Designing a nanobody against MarA from Rapidithrix thailandica

Target sequence: MSELVTSTTLLDETYVEIFIDSENKVIVARWKGFLKSDQMEKGMNTLINNISKKGITKHLSDHTELKVLSSDLQKRLVEDGLPAFERVGITKLAVKTADDIFAVATVEKVNNTTQIGKMTIKSFNTDQQCLDWLNE

Starting nanobody, numbered sequentially along the chain: QVQLVESGGGLVQPGGSLRLSCVASGFTDRLYLMNWFRQAPGKEREFVAGVNMLFGLIYYADSVKGRFTVSRDDAKNTVYLQMNSLKPEDTGVYYCKRDRLLTDDTLWGQGTQVTVSS

Modelled complex:
């Protein structure tokens, strides 16, 4: 069973930690707090440049500590970010989210897969779930 | 066919609570925003709260922050708006709206009336 290990830190700011786990061959971003436009751009640029330069195909995006964003930033994150990830070679994107339910439901019943070009996106609640899927 | 159905509106006294539901059918992925808007008599629709369904990110208008909570139940394709500490200013028709991402596709629900009066 693999564990996520920081091999190389690429960015370590109050709003995002970005690092590579070389053993699992994954680039990880842990987003935090109330993200501003310039902070999102710096984090995204760091990711895109390193994915492209290092030929990485697996990304874990951790949103569990990310706070409220404006509607505009939500749209930009998806509409600018996801096509860029696919273009630079990401084939699997695991999104780590917090459970957010007020009604009881089982996670296994939910359609969890999104496809953008050759990139598959799935959401999970823990690092280990993300890694297990990314390594399949 | 994709549809949005709101429910849970009603008449409530100031300080009271209501929970609105927006049930989405016909969706096959999470590439959309689900937003709550409201429209008071004689005013334009205004944003209240929402969620990015792909990333699970929740956001609020300043006027409701701390009083309203958005949540979701992915197994039921439902987004909820829990409204606490209701004020007369919260009176209006509440709509859920889906904004599909990567395309210019918008869908509105029919609306549900919320009335807060003493």
């Amino acid at each position: 069973m693999s564990e996520l290990v920081t091999s190389t830190t690429l960015l370590d700011e109050t709003y995002v930690e970005i690092f590579i786990d070389s053993e699992n061959k994954v680039i990880v971003a842990r987003w935090k707090g109330f993200l501003k436009s310039d902070q999102m751009e710096k984090g995204m640029n760091t990711l895109i440049n390193n994915i492209s330069k290092k030929g990485i195909t697996k990304h874990l995006s951790d949103h569990t500590e990310l706070k409220v964003l404006s509607s505009d930033l939500q749209k930009r994150l998806v509409e600018d970010g996801l096509p860029a990830f696919e273009r630079v070679g990401i084939t699997k994107l695991a999104v780590k989210t917090a459970d957010d339910i007020f009604a009881v439901a089982t996670v296994e019943k939910v359609n969890n897969t999104t496809q953008i070009g050759k990139m598959t996106i799935k959401s999970f609640n823990t690092d280990q779930q993300c890694l297990d899927w990314l390594n399949e | 066919q994709v549809q949005l159905v709101e429910s849970g509106g009603g008449l409530v006294q100031p300080g009271g609570s209501l929970r609105l539901s927006c049930v989405a059918s016909g969706f096959t992925d999470r590439l959309y925003l689900m937003n709550w808007f409201r429209q008071a008599p004689g005013k334009e629709r205004e944003f209240v709260a929402g969620v990015n369904m792909l990333f699970g990110l929740i956001y609020y208008a300043d006027s409701v922050k701390g009083r309203f909570t958005v949540s979701r139940d992915d197994a039921k394709n439902t987004v909820y708006l829990q409204m606490n500490s209701l004020k007369p200013e919260d009176t209006g028709v509440y709509y859920c709206k889906r904004d599909r991402l990567l395309t210019d596709d918008t869908l509105w629900g029919q609306g549900t009336q919320v009335t807060v009066s003493s």

All structures and binding outcomes here are computational predictions, and none has been measured.

Design 1. What happens when the starting nanobody takes the CDR3 edit Leu102 to Met? Prediction: The variant is expected to be a stronger binder. The starting design has no reliable placement on the target, whereas Met102 lies against target Val78, Glu79 and Pro83, and its backbone forms a hydrogen bond with Glu79. Methionine is hydrophobic like leucine but longer and unbranched, which may let it settle along this helical surface. The edit is kept, and this design becomes the running best.

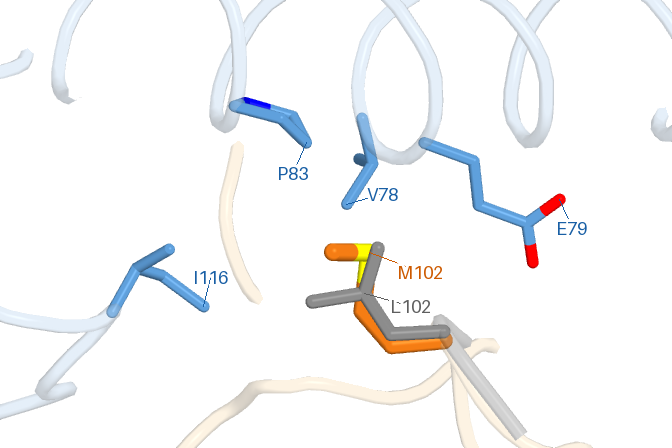
Leu102 to Met near target Val78, Glu79 and Pro83, with the old side chain in gray, the new one in orange and target residues in blue. Here and below, any dashes link polar atoms that lie close in one sampled model; a bond that most other predictions lack is treated as absent in the text.

Design 2. How does the running best respond to Asp29 to Glu in CDR1, together with Phe55 to Ile and Tyr59 to Gly in CDR2? Prediction: A much weaker binder is expected, and the edits are dropped. In the running best, Asp29 only grazes target Asn111, Thr113 and Thr114, but Phe55 sits among His63, Leu77, Val78 and Val95, and Tyr59 rests on Gln74. The variant cannot be placed with confidence. Losing two aromatic rings is a plausible cause, though no single edit can be blamed.

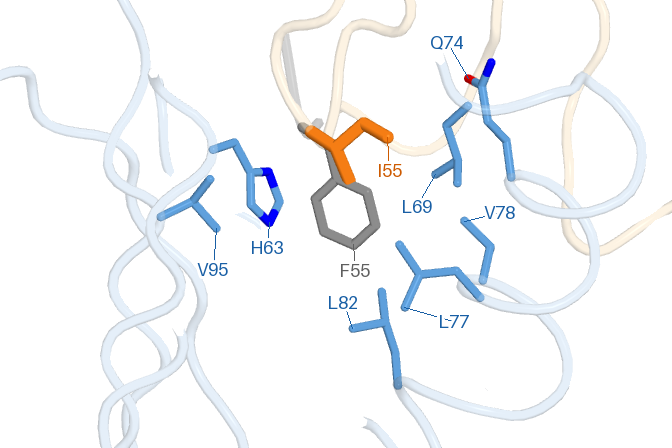
Phe55 to Ile, shown with target residues including His63, Leu77, Val78 and Val95.

Design 3. What follows from combining Leu31 to Met in CDR1 with Leu57 to Trp and Tyr59 to Ile in CDR2? Prediction: This design is also expected to bind far more weakly, so the running best stands. Before the edits, Leu31 contacts target Thr114, Leu57 contacts Leu66 and Gln74, and Tyr59 contacts Gln74. Afterward no dependable binding arrangement emerges. Tryptophan adds considerable bulk and isoleucine removes a ring and a hydroxyl, but their effects cannot be separated from each other or from that of Met31.

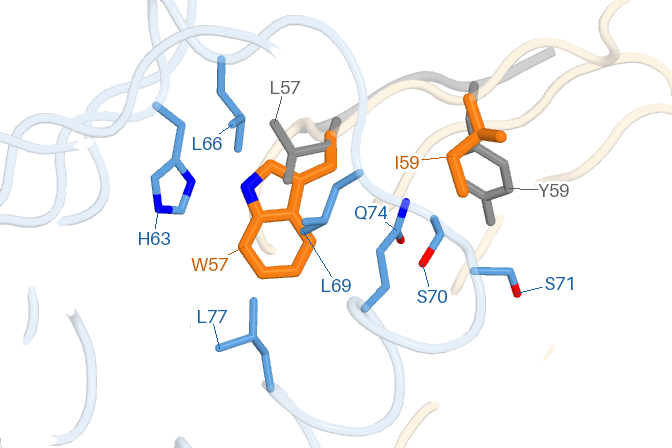
Leu57 to Trp and Tyr59 to Ile, with nearby target residues including Leu66, Leu69 and Gln74.

Design 4. What does Tyr59 to Leu do on its own? Prediction: The expected result is a much weaker binder, and tyrosine stays. Tyr59 lies against target Gln74, while the leucine variant has no trustworthy pose. A flat ring with a hydroxyl can suit a partly polar surface, and a shorter, purely aliphatic side chain may be a poor substitute. This edit alone is enough to produce a large predicted loss.

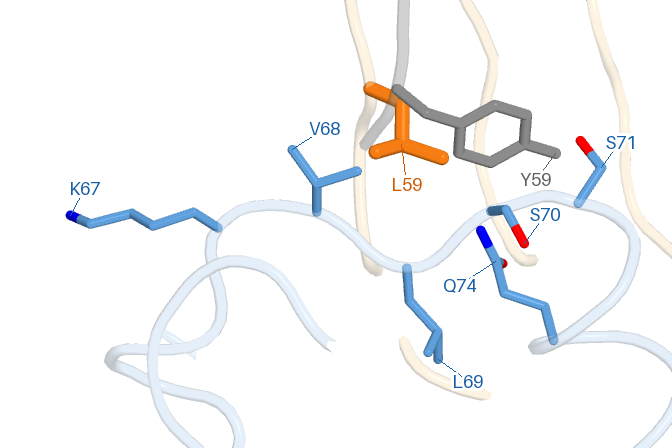
Tyr59 to Leu beside target Leu69, Ser70, Ser71 and Gln74.

Design 5. How does the nanobody fare with Leu31 to Pro? Prediction: It is expected to be a far weaker binder, and the edit is discarded. Leu31 leans on target Thr114, but with proline the model no longer settles on a pose. Proline has less reach, lacks a backbone NH and restricts the shapes a loop can take. Either lost packing or a distorted CDR1 could account for the result.

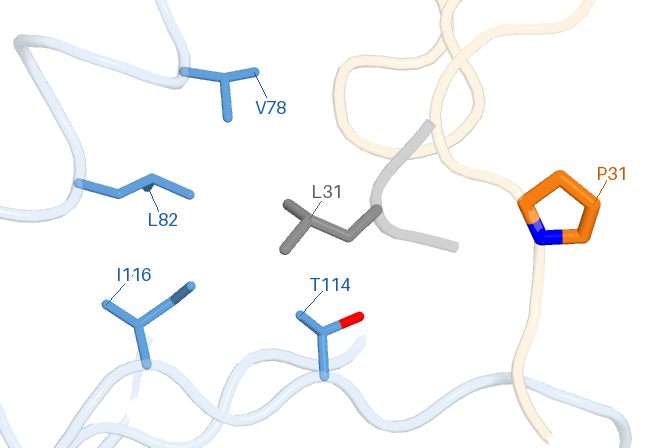
Leu31 to Pro, with the variant laid onto the earlier design's pose near target Thr114 and Ile116.

Design 6. What is the effect of Phe27 to Asn in CDR1? Prediction: Binding is expected to stay about the same, so the running best is unchanged. Phe27 makes only glancing contact with target Asn111, and Asn27 forms a backbone hydrogen bond to that residue. Elsewhere, binder Phe55 picks up target Leu82. These additions bring no clear benefit, and since a small polar residue can replace the large ring, the side chain at position 27 probably contributes little.

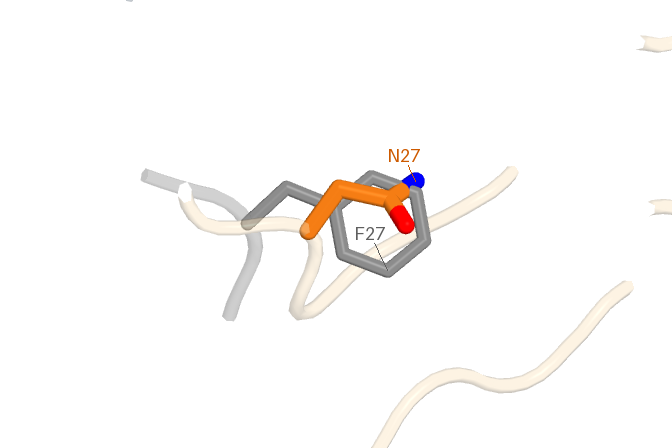
Phe27 to Asn, with no target residue close enough to be drawn.

Design 7. What happens with Tyr59 to Arg? Prediction: A large drop in binding strength is expected, and the edit is not kept. The tyrosine's contact with target Gln74 gives way to a complex too uncertain to interpret. Arginine has length and can donate hydrogen bonds, but it is flexible and positively charged. Since neither it nor leucine stands in for tyrosine, the rigid aromatic shape may be what matters here.

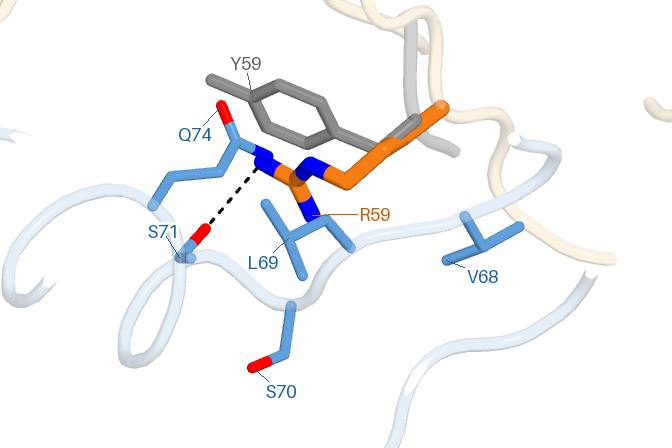
Tyr59 to Arg alongside target Val68, Leu69, Ser71 and Gln74.

Design 8. How does Leu54 to Ile in CDR2 compare with the running best? Prediction: The variant is expected to be a weaker binder, so leucine remains. Leu54 touches target Val78 and Thr114, and its backbone hydrogen-bonds to Ser123. With isoleucine, the pose becomes uncertain. The two residues are alike in size and hydrophobicity, but isoleucine branches right next to the backbone, which could disturb the loop or its fit against the target.

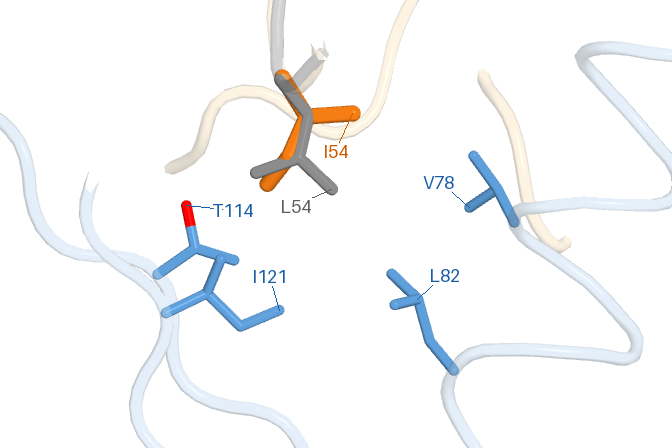
Leu54 to Ile among target Val78, Leu82, Thr114 and Ile121.

Design 9. What about Leu54 to Val? Prediction: Weaker binding is again expected, and the running best holds. The contacts that Leu54 makes with target Val78, Thr114 and Ser123 can no longer be assigned, because the variant lacks a reliable placement. Valine is shorter than isoleucine but shares its branch at the beta carbon. The two results together suggest that this position depends on leucine's shape as well as its hydrophobicity.

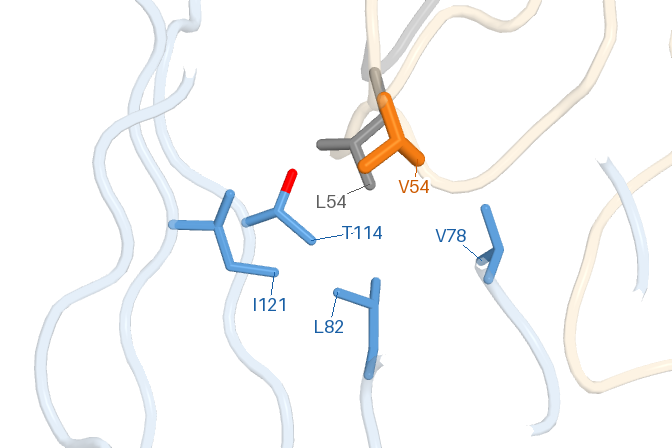
Leu54 to Val, drawn with target Val78, Leu82, Thr114 and Ile121.

Design 10. What comes of making Phe55 to Leu, Ile58 to Thr and Met102 to Gly at once? Prediction: The combination is expected to give a weaker binder, and all three edits are set aside. Ile58, in CDR2, has no consistent target contact to lose. Phe55, however, engages target His63, Leu77, Val78 and Val95, and Met102 engages Val78, Glu79 and Pro83. No convincing pose remains after the edits. Shrinking two side chains that flank Val78 could explain this, but the design does not separate their roles.

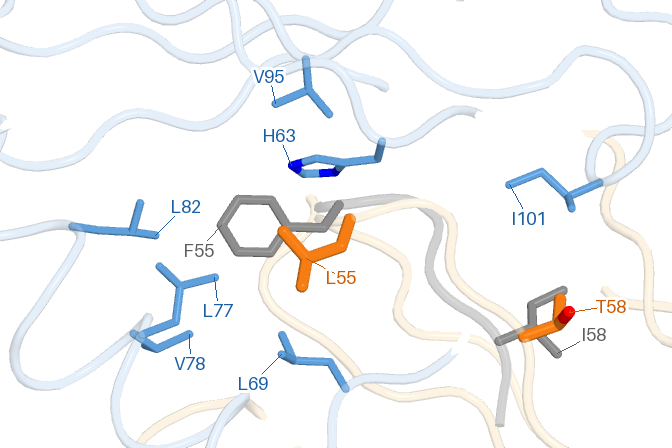
Phe55 to Leu and Ile58 to Thr, with target residues including His63, Leu77, Val78, Val95 and Ile101.

Design 11. What does Leu57 to Phe do? Prediction: This nanobody is expected to be a much weaker binder, so Leu57 is retained. Leucine fits against target Leu66 and Gln74, whereas the phenylalanine variant cannot be positioned reliably. The ring is still hydrophobic, but it is larger and stiffer and may crowd the site. The tryptophan in design 3 is consistent with that reading, although other edits accompanied it.

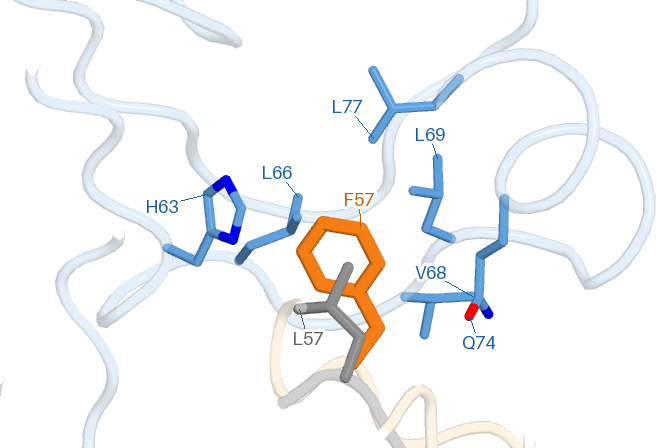
Leu57 to Phe near target His63, Leu66, Leu69 and Gln74.

Design 12. How does Ile58 to Pro affect the running best? Prediction: A stronger binder is expected, and this design becomes the running best. Ile58 has no stable contact with the target, and Pro58 just brushes Gln74. Meanwhile binder Phe55 loses target Val95, and binder Tyr59 loses Gln74, so the contacts do not explain the gain. Proline may hold CDR2 in a favorable shape. The result also suggests that the value of Tyr59 goes beyond touching Gln74.

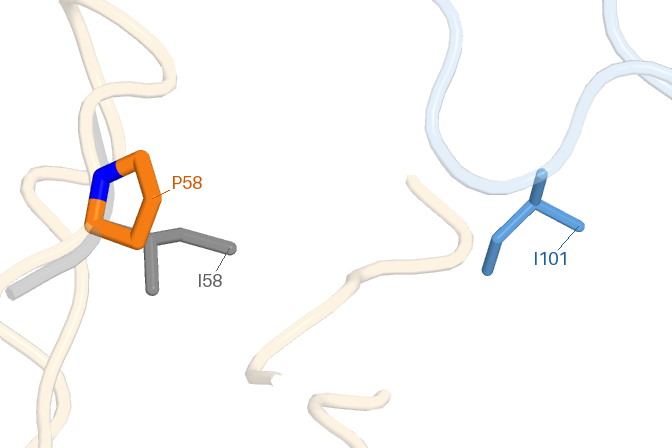
Ile58 to Pro, shown with target Ile101.

Design 13. With Pro58 and Met102 in place, what follows from Leu101 to Phe in CDR3? Prediction: The edit is expected to make a weaker binder and is not carried forward. Binder Leu101 rests on target Lys75 and Val78, and Phe101 keeps both while adding Glu79. Binder Thr28 also gains a backbone hydrogen bond to target Asn111, and Phe55 regains Val95. The added contacts leave the loss unexplained, though a rigid ring may fit this helix face less comfortably than leucine.

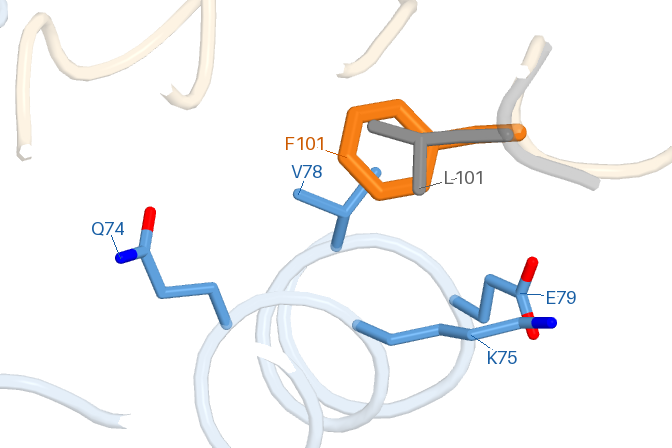
Leu101 to Phe in the binder, beside target Lys75, Val78 and Glu79.

Design 14. What happens when Met102 to Gly is the only edit? Prediction: Binding is expected to be far weaker, and methionine stays. Met102 covers target Val78, Glu79 and Pro83 and makes a backbone hydrogen bond to Glu79, while the glycine variant has no credible pose. Glycine could in principle make the same backbone bond, but it offers no side chain and loosens the loop. Together with design 1, this points to the methionine side chain as an anchor for CDR3.

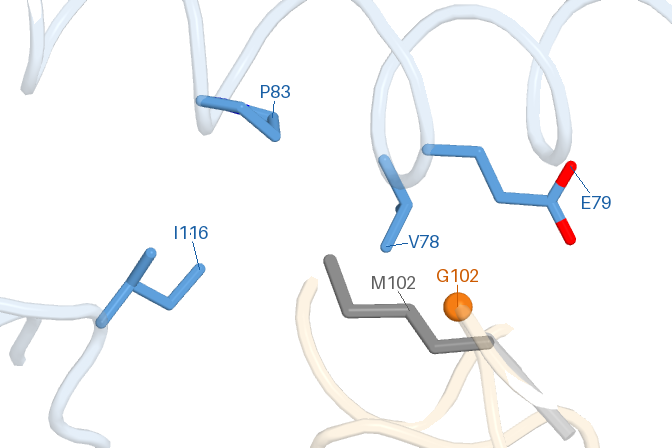
Met102 to Gly near target Val78, Glu79, Pro83 and Ile116.

Design 15. What is the outcome of Phe27 to Gly, Phe55 to Tyr and Gly56 to Ala together? Prediction: The design is expected to be a much stronger binder and becomes the running best, with all three edits kept. Gly27 has no lasting target contact, giving up the backbone hydrogen bond that Phe27 makes to Asn111 in the previous running best. Tyr55 keeps target His63, Leu77 and Val78 and adds Val95. Gly56 only skims target Thr97, whereas Ala56 nestles against Thr97, Ile101 and Phe102. The pose shifts, bringing binder Leu54 onto target Val78, Pro58 onto Ile101 and Tyr59 onto Leu69. Alanine's methyl may fill a small hydrophobic gap, and tyrosine extends the ring with a hydroxyl, but the credit belongs to the set as a whole.

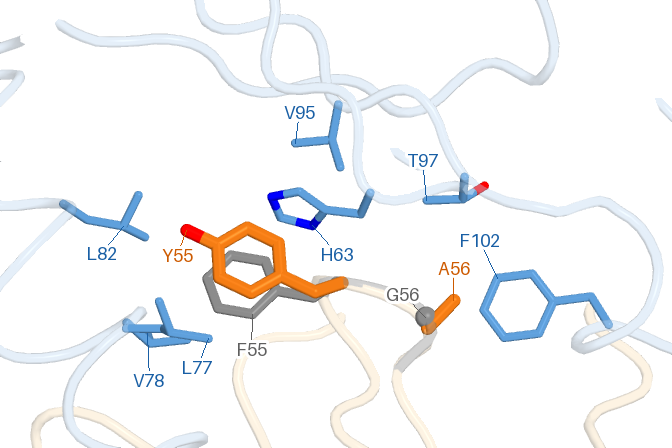
Phe55 to Tyr and Gly56 to Ala, with target residues including His63, Leu77, Val95, Thr97 and Phe102.

Design 16. How does Tyr55 to Leu compare with this running best? Prediction: It is expected to yield a weaker binder, so tyrosine is kept. Leu55 still meets target His63, Leu77 and Val78, but exchanges Val95 for Gln74. Binder Leu54, Leu57 and Ser71 gain target Ile121, Leu69 and Ile101, respectively. At the same time, binder Leu33 and Leu101 lose target Lys75, and Tyr59 loses Leu69. The smaller side chain probably fills the site less fully than a ring, letting the surrounding interface rearrange.

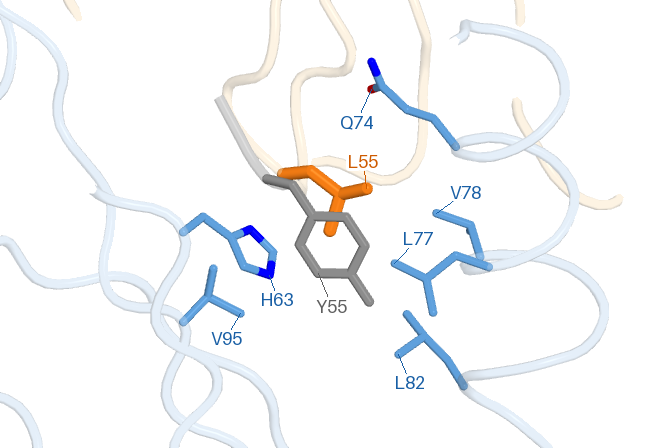
Tyr55 to Leu among target His63, Gln74, Leu77, Val78 and Val95.

The best overall is design 15, which carries Phe27 to Gly, Phe55 to Tyr, Gly56 to Ala, Ile58 to Pro and Leu102 to Met. It is expected to be a far stronger binder than the starting nanobody, although its modelled interface is only moderately certain.

Final sequence: QVQLVESGGGLVQPGGSLRLSCVASGGTDRLYLMNWFRQAPGKEREFVAGVNMLYALPYYADSVKGRFTVSRDDAKNTVYLQMNSLKPEDTGVYYCKRDRLMTDDTLWGQGTQVTVSS

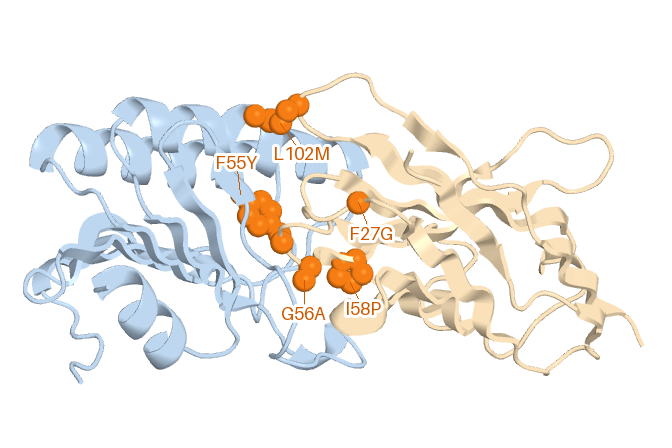
The whole final complex, with the target in pale blue, the binder in pale orange and the side chains that differ from the start as orange spheres.

The predictions favor a binder that surrounds the target's helical stretch from Gln74 to Glu79 with well-fitted, mostly hydrophobic side chains. In CDR2, they favor leucine at 54 against target Val78, an aromatic ring at 55 reaching His63, Leu77, Val78 and Val95, leucine at 57 against Leu66, and tyrosine at 59 against Leu69, Ser71 and Gln74. Proline is favored at 58, while Ala56 and the choice of tyrosine over phenylalanine at 55 are supported only as part of a combination. In CDR3, leucine at 101 and the long, flexible methionine at 102 together cover target Lys75, Val78, Glu79 and Pro83.

Around this core, binder Leu31 meets target Thr114 and Ile116, and binder Asn52 hydrogen-bonds to Gln74. The nanobody's framework residues Arg72 to Asp74 lie along target Ile101 to Val104, though neither they nor Asn52 are tested by an edit. Binder position 27 appears to need no large side chain. The predictions disfavor proline at 31, beta-branched residues at 54, leucine at 55, phenylalanine at 57 or 101, leucine or arginine at 59, and glycine at 102. At these positions, the shape of a side chain seems to matter more than simply adding hydrophobic bulk or contacts.